Scientist: The target is C-type lectin domain family 2 member L-like isoform X1, from Ornithorhynchus anatinus.

Target sequence: MQQPSESRGEKGWGKGIAGLRARCPTCPSEPCPSDAWQYHHRKCYFLSEDQGEWTEGQQSCSSQGASLAVIEDERELATLRKLMFKKECWIGLRKNERYFFWVNGTKLDSKRFQVSDHADCAYITPSTVSTSSCEMRRNWICSCRPFHSSKPIL

Starting minibinder: MTAEELIRENERLIARIRSPEDREAYRAGLQMLRKAYARAGSRGAKEKVRRRLAFARGVLLEELAQ

The two are predicted to dock like this:
């Protein structure tokens, strides 16, 4: 039984079909939203060329059926640091009250990631995961699951 | 390495991935990079795609080292 993953990251990409869905119904061989994205480790990633506030980055990712990057382990973090080159990039981690939450609702496991607790919005630098005011302007990384035939959850 | 060399190297490394599903996904991803390279209209844009190809090679090498 196929359950559609109808989370918020699926909106905003209409291409003539009714598809505000995470995938293009007429493009079955493309695993990611466009050729500006890269596929690695069963995820799709996009590094923005523009800079913006944290929420602008999230809105931009959402318009392509994605979200600001949710990082699940140290290996993924290391890969993203290489992808960023020397940029500092927003990720999908933000403080809510006292704790940091990923944009998918998962609470930050501080045993996996050390995040400086100076401010509310998280970004990656070449050496750390840090925080700053959500209104600072930075590049951002989007991530999403591949559209086609992928089983990345497992 | 040139973009052409990187494409060939990526193809070679993908062929070594054991999972057929993962191979197919990596091949589709490489095809997207090839399209991006062909569509890139300036030296700077082509260089950005070459860097993406080099990065993809690094990921595949890491995957195969497991």
């Amino acid at each position: 039984m196929q359950q559609p993953s109808e989370s918020r990251g699926e909106k905003g990409w209409g291409k003539g079909i009714a598809g505000l869905r995470a995938r293009c119904p007429t493009c079955p061989s493309e695993p990611c939203p466009s050729d500006a994205w890269q596929y690695h480790h069963r995820k799709c990633y996009f590094l923005s060329e523009d800079q913006g506030e944290w929420t602008e980055g999230q809105q931009s990712c959402s318009s392509q059926g994605a979200s600001l990057a949710v990082i699940e382990d140290e290996r993924e973090l290391a890969t993203l640091r290489k992808l960023m080159f020397k940029k500092e990039c927003w990720i999908g981690l933000r403080k809510n009250e006292r704790y940091f939450f990923w944009v998918n609702g998962t609470k930050l496991d501080s045993k996996r990631f050390q995040v400086s607790d100076h401010a509310d919005c998280a970004y990656i630098t070449p050496s750390t995961v840090s925080t700053s005011s959500c209104e600072m302007r930075r590049n951002w990384i989007c991530s999403c699951r591949p559209f086609h035939s992928s089983k990345p959850i497992l | 390495m040139t973009a052409e060399e990187l494409i060939r190297e990526n193809e070679r490394l993908i062929a070594r991935i054991r999972s057929p599903e993962d191979r197919e996904a990596y091949r589709a991803g490489l095809q997207m990079l090839r399209k991006a390279y062909a569509r890139a209209g300036s030296r700077g844009a082509k260089e950005k795609v070459r860097r993406r190809l080099a990065f993809a090679r690094g990921v595949l090498l890491e995957e195969l080292a497991q």

All structures and outcomes here are computed predictions, with no experiment to confirm them.

Does Arg52Lys in the binder favour or disfavour binding?

Colleague: It is predicted to disfavour binding, so the starting design remains our template. Arg52, on helix 3, hydrogen-bonds to the backbone of target Asp35 and Trp37 and to Gln38, and rests against Ala36. The lysine variant has no reliable pose, perhaps because one amine cannot replace arginine's broad array of donors.

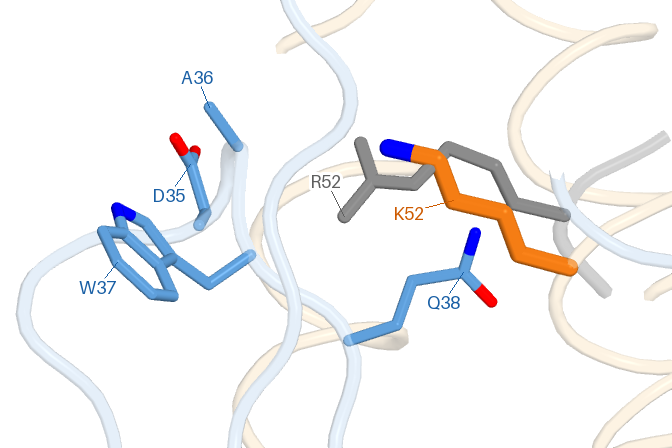
Arg52Lys beside target Asp35, Ala36, Trp37 and Gln38, with the old side chain gray, the new one orange and target residues blue. These views use one predicted model apiece and draw its polar contacts as dashes; the discussion ignores those that don't recur across predictions.

Scientist: Is Leu33Gly + Lys48Glu + Glu62Pro + Gln66Met bad news for binding?

Colleague: Yes, the prediction is worse, and the template stays. In it, Leu33 touches target Gln38, Lys48 pairs with target Glu49, Gln66 hydrogen-bonds to target Arg75, and Glu62 has no lasting partner. The variant's placement is uncertain. Charge repulsion, a lost hydrogen bond, or helices disturbed by glycine and proline could each contribute.

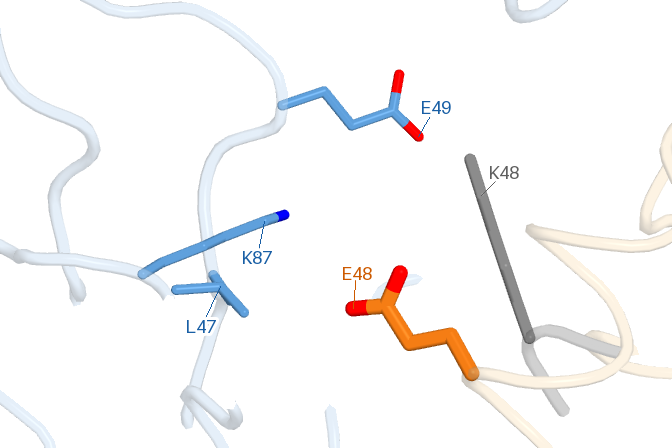
Lys48Glu with target Leu47, Glu49 and Lys87.

Scientist: What does Glu21Gly do to the strength of the complex?

Colleague: It weakens the modelled complex and is dropped. Glu21, on helix 2, has no consistent target contact here, and the variant lacks a dependable pose, so contacts don't explain the loss. Glycine's flexibility may destabilise the helix.

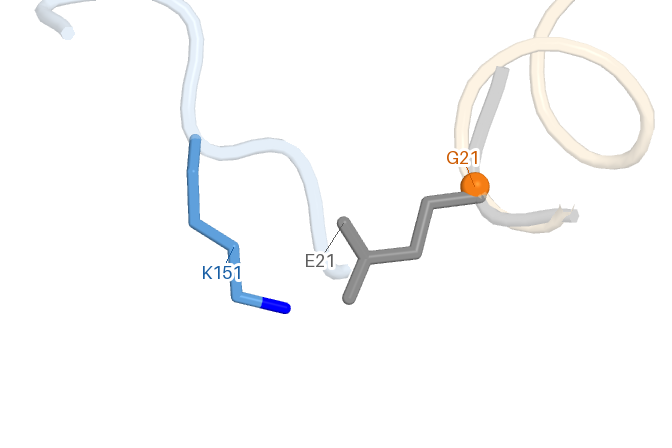
Glu21Gly overlaid on the template's pose, with target Lys151.

Scientist: Is the Val59Met variant a stronger binder?

Colleague: Yes, it is predicted to be stronger and becomes the template. Valine, on helix 3, touches target His40 and His41. Methionine reaches target Gln38, His40, Tyr45 and Leu83, with a backbone hydrogen bond to His40, so its longer, flexible side chain probably fills this patch better. The binder also shifts: Asp22 gains target Tyr39 and Ala25 gains target Pro31, while Met32 leaves target Pro31 and Cys32, and Lys35 loses its salt bridge to target Glu30.

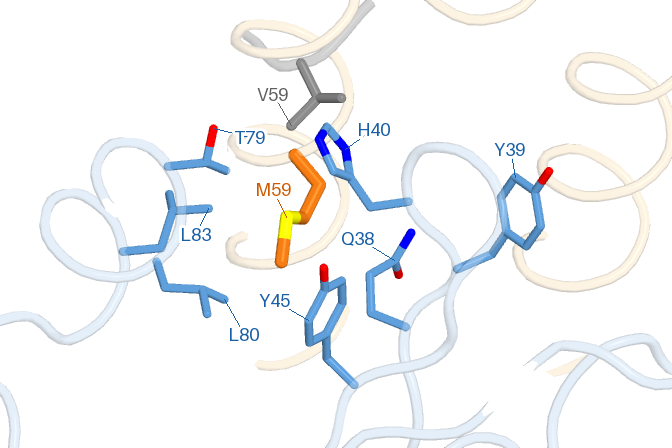
Val59Met among target Gln38, His40, Tyr45 and Leu83.

Scientist: Is Glu21Phe + Arg51Phe + Arg52Tyr + Gln66Arg a favourable set of changes?

Colleague: No, it is computed to be highly unfavourable, and none is kept. In the current template, Glu21, Arg51 and Arg52 form salt bridges with target Arg42, Glu49 and Asp35, respectively, and Gln66 hydrogen-bonds to target Arg75. The variant cannot be placed with confidence. Removing those charge pairs and putting arginine near arginine could both hurt, but no single change can be blamed.

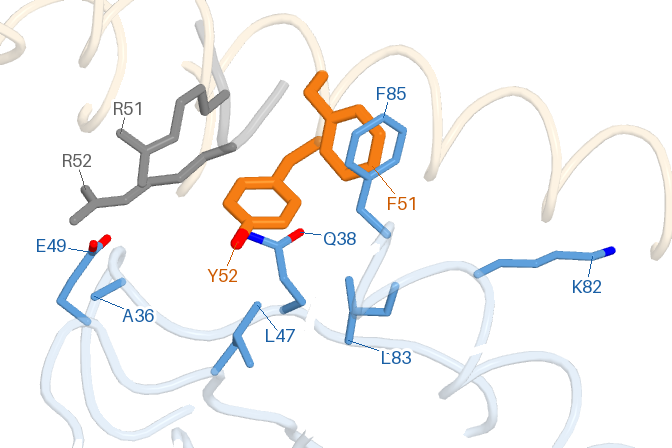
Arg52Tyr and Arg51Phe with target Ala36, Gln38, Glu49 and their neighbours.

Scientist: Does Glu21Ala + Lys48Phe + Phe55Trp + Glu63Ile favour or disfavour binding?

Colleague: It strongly disfavours predicted binding, so the template holds. Before the changes, Glu21 pairs with target Arg42 and Phe55 lies against target Gln38 and Leu83. Lys48 only grazes target Glu49, as Glu63 does target His40 and His41. No trustworthy pose emerges afterwards. A lost salt bridge or crowding by tryptophan is plausible, though the effects cannot be separated.

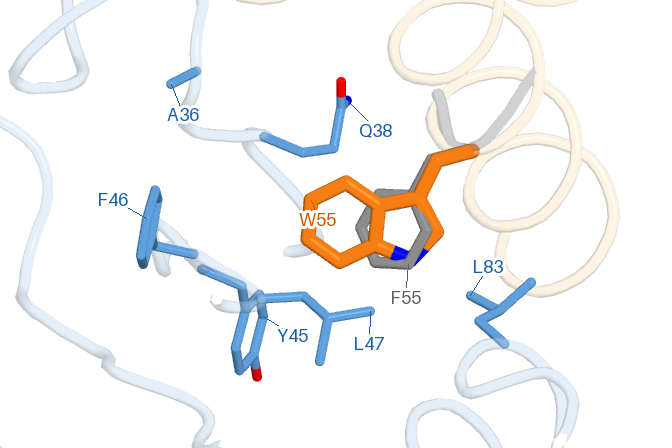
Phe55Trp overlaid on the template's pose, near target Gln38, Tyr45 and Leu83.

Scientist: Is Met32Phe bad news for binding?

Colleague: Yes, very bad news in the prediction, and methionine stays. From helix 2, it lies along target loop residues Glu30, Ser34 and Asp35. The variant's contacts are unresolved, but a rigid ring may be unable to follow that loop as a flexible chain does.

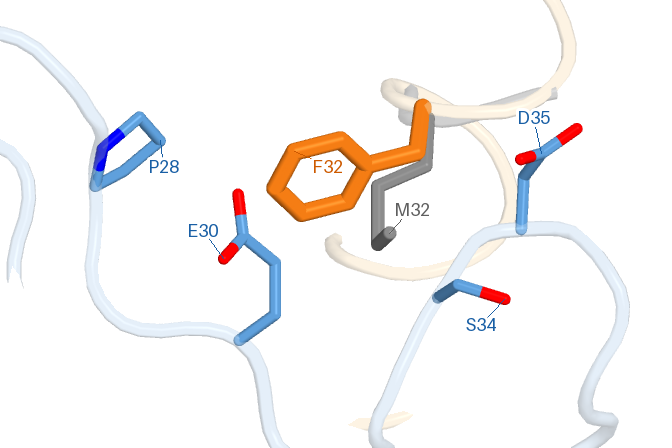
Met32Phe overlaid on the template's pose, beside target Glu30, Ser34 and Asp35.

Scientist: What does Tyr26Trp do to the strength of the complex?

Colleague: It is expected to weaken it greatly, so we keep tyrosine. Tyr26, on helix 2, sits against target Tyr39 and hydrogen-bonds to target His40. With tryptophan there is no convincing pose. It is still aromatic, but its greater bulk and missing hydroxyl may spoil the fit.

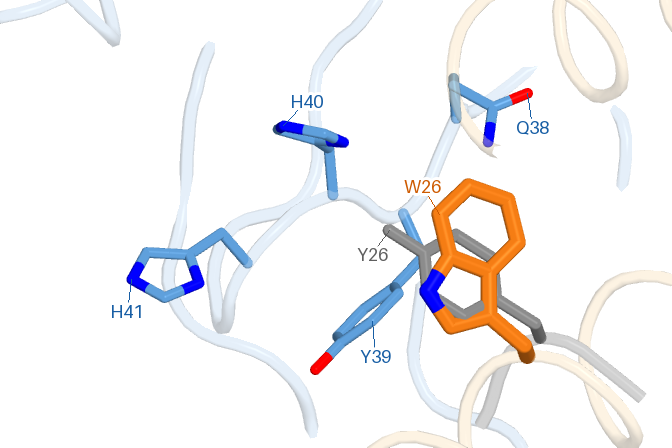
Tyr26Trp with target Gln38, Tyr39, His40 and His41.

Scientist: Is Arg52Lys a stronger binder on the template carrying Met59?

Colleague: No, it is modelled as far weaker and is set aside. Here Arg52 forms a salt bridge with target Asp35 and touches target Ala36, and the lysine variant again has no settled placement. Lysine keeps the charge, which suggests that arginine's reach and hydrogen-bonding geometry matter.

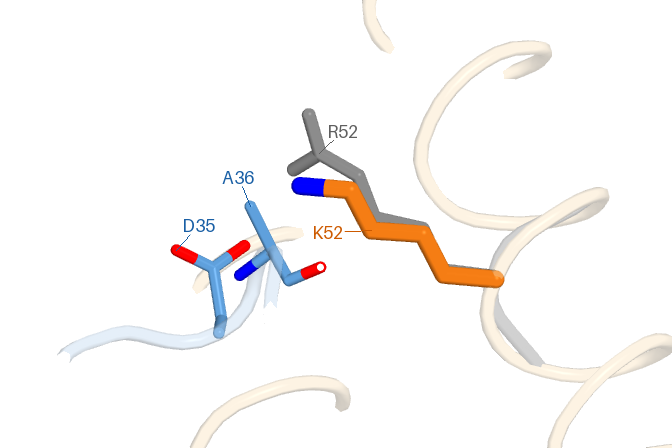
Arg52Lys overlaid on the template's pose, by target Asp35 and Ala36.

Scientist: Is Glu62Asn a favourable change?

Colleague: No, the prediction is very unfavourable, and glutamate remains. In this template Glu62, on helix 3, leans on target Thr79 and Lys82, forming a salt bridge with the lysine. The variant's pose is uncertain, but asparagine is shorter and neutral, so losing that charge pair is a likely cause.

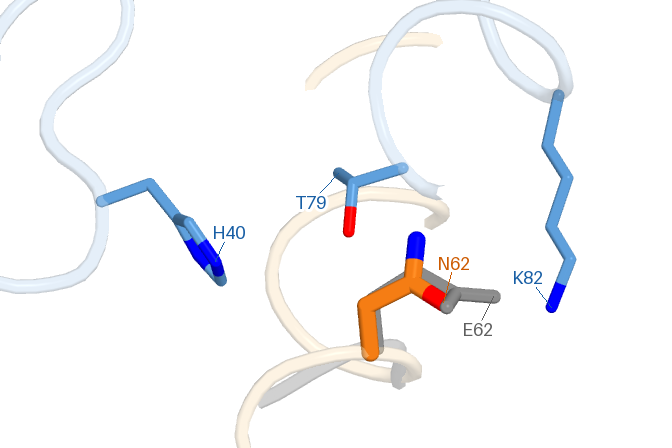
Glu62Asn with target His40, Thr79 and Lys82.

Scientist: Does Met59Thr favour or disfavour binding?

Colleague: It sharply disfavours computed binding and is not carried forward. Met59 nestles among target Gln38, His40, Tyr45 and Leu83, whereas the threonine variant finds no reliable arrangement. A short, polar, branched side chain probably leaves this patch underfilled, consistent with methionine outdoing valine.

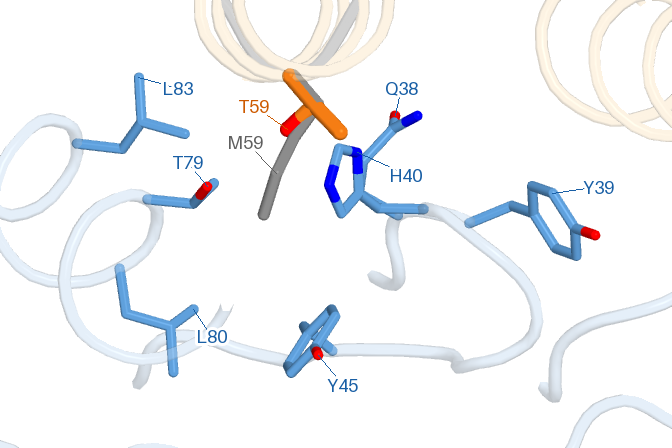
Met59Thr overlaid on the template's pose, among target Gln38, His40, Tyr45 and Leu83.

Scientist: Is Ala28Trp bad news for binding?

Colleague: Yes, predicted binding is much worse, leaving the template as it is. Ala28, on helix 2, just brushes target Pro31, and the variant has no clear pose. A light contact need not mean spare room, and tryptophan may be too large beside this loop.

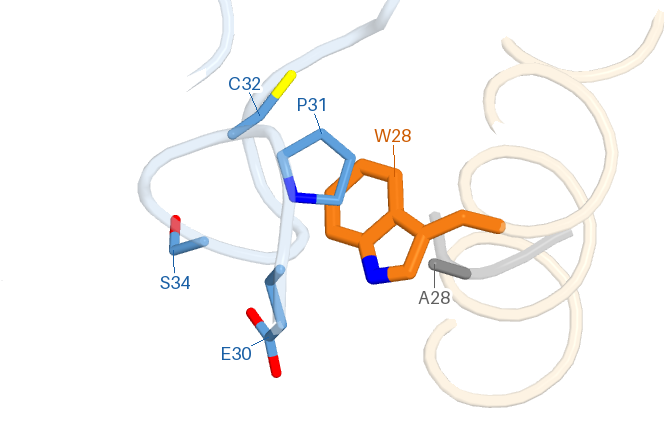
Ala28Trp with target Glu30, Pro31, Cys32 and Ser34.

Scientist: What does Ala25Glu do to the strength of the complex?

Colleague: It greatly strengthens the modelled complex, giving a new template. Alanine, on helix 2, touches target Pro31 and Tyr39. Glutamate hydrogen-bonds to target Tyr39 and His148 and lies against Tyr39 and Pro146, so its carboxylate seems to reach partners unavailable to a methyl group. The pose moves too, restoring Met32's contacts with target Pro31 and Cys32 and Lys35's bridge to target Glu30. Meanwhile Asp22 lets go of target Tyr39, and Tyr26 loses its hydrogen bond to target His40.

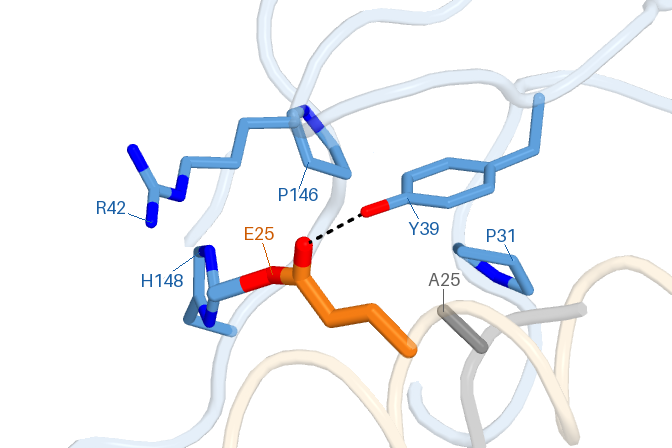
Ala25Glu with target Pro31, Tyr39, Pro146 and His148.

Scientist: With Glu25 in place, is the Tyr26Trp variant a stronger binder?

Colleague: No, it is again predicted to be far weaker, and tyrosine stays. Tyr26 now touches target Tyr39 and His40 and hydrogen-bonds to the backbone of His41. Tryptophan gives no dependable pose on either template, suggesting a need for tyrosine's size or hydroxyl.

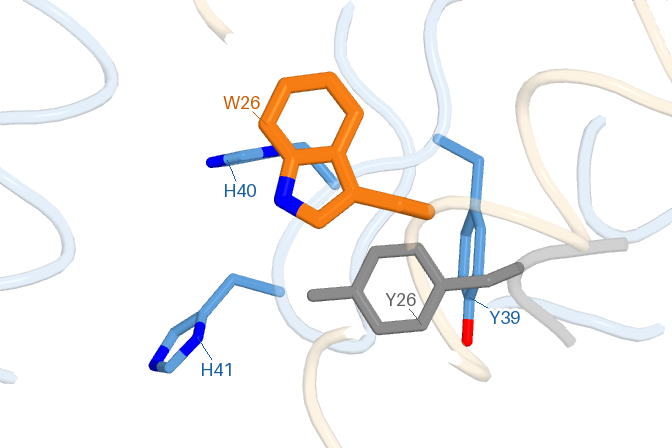
Tyr26Trp beside target Tyr39, His40 and His41.

Scientist: Is Gly58Glu a favourable change?

Colleague: Yes, it is computed to be favourable and joins the template. Gly58, on helix 3, has no persistent target contact, while glutamate forms a salt bridge with target Lys82. That pairing may explain the gain, and replacing glycine may also steady the helix.

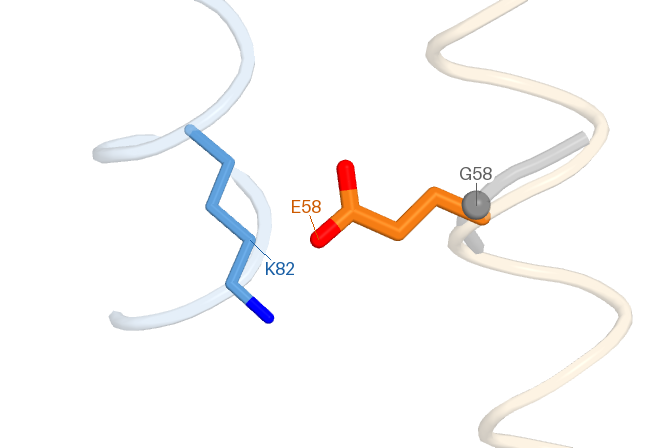
Gly58Glu with target Lys82.

Scientist: Does Tyr37Arg + Lys46Arg + Phe55Leu + Met59Trp favour or disfavour binding?

Colleague: It favours predicted binding, and all four changes enter the template. Binder positions 37 and 46 have no stable target contact before or after. Leu55 keeps phenylalanine's contacts with target Lys82 and Leu83 but gives up Gln38. Met59 by now touches target His40, Thr79 and Lys82; Trp59 covers Gln38, His40, Thr79 and Leu83 and hydrogen-bonds to the Thr79 backbone.

Elsewhere, Arg52 gains a backbone hydrogen bond with target Gln38, Glu63 meets target His41, and Gln66 settles against target Arg75. The smaller leucine may make room for tryptophan, but no change can be credited alone.

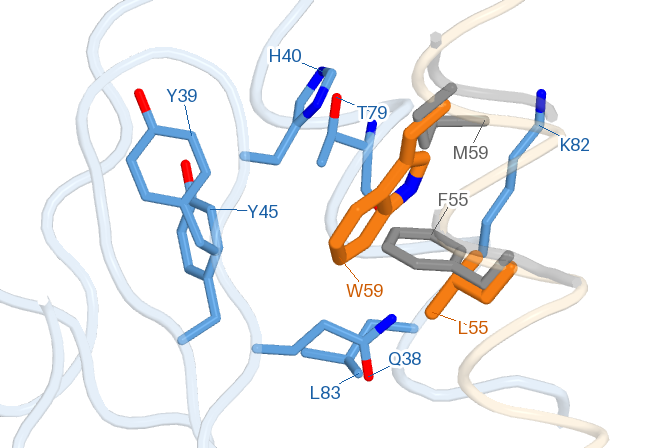
Met59Trp and Phe55Leu among target Gln38, His40, Thr79, Lys82 and Leu83.

Scientist: Is Lys35Asn bad news for binding?

Colleague: No, the prediction is neither good nor bad, so the template is unchanged. Lys35, on helix 2, forms a salt bridge with target Glu30, while asparagine only skims target Glu30 and Asp35. Binder Gln66 also stops resting against target Arg75. Those contacts appear dispensable here.

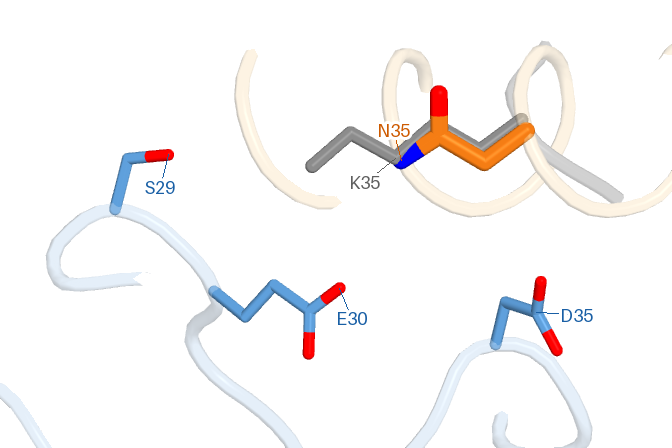
Lys35Asn with target Ser29, Glu30 and Asp35.

Scientist: Which design is best overall?

Colleague: The one carrying Ala25Glu + Tyr37Arg + Lys46Arg + Phe55Leu + Gly58Glu + Val59Trp. It is predicted to bind far better than the start, with a confidently modelled interface.

Final sequence: MTAEELIRENERLIARIRSPEDREEYRAGLQMLRKARARAGSRGAREKVRRRLALAREWLLEELAQ

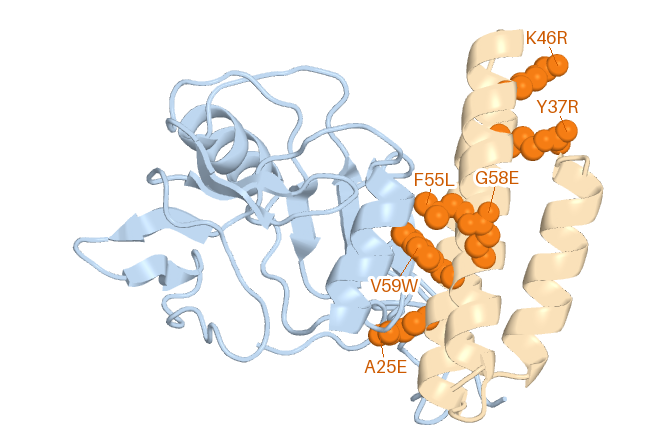
The final complex, with the target pale blue, the binder pale orange and side chains that differ from the start as orange spheres.

Scientist: What does this target want from a binder?

Colleague: On binder helix 2, the predictions favour glutamate at 25 to hydrogen-bond with target Tyr39, and tyrosine at 26 against target Tyr39, His40 and His41. They also favour a small residue at 28 and flexible methionine at 32 along the target loop around Pro31.

On helix 3, they favour arginine at 52 for the target stretch from Asp35 to Gln38, and a large, mostly nonpolar residue at 59 against target His40 and the helix bearing Thr79 and Leu83. Methionine serves there, as does tryptophan in a combination that includes Leu55. Glutamates at 58 and 62 suit target Lys82, although only Glu62 retains that salt bridge in the final model. Binder Lys35 seems less important.

The predictions argue against bulkier rings at binder positions 26, 28 and 32, lysine at 52, threonine at 59, asparagine at 62 and glycine at 21. Keeping a side chain's charge or aromatic character is not always enough, because this surface appears to select for shape and reach as well.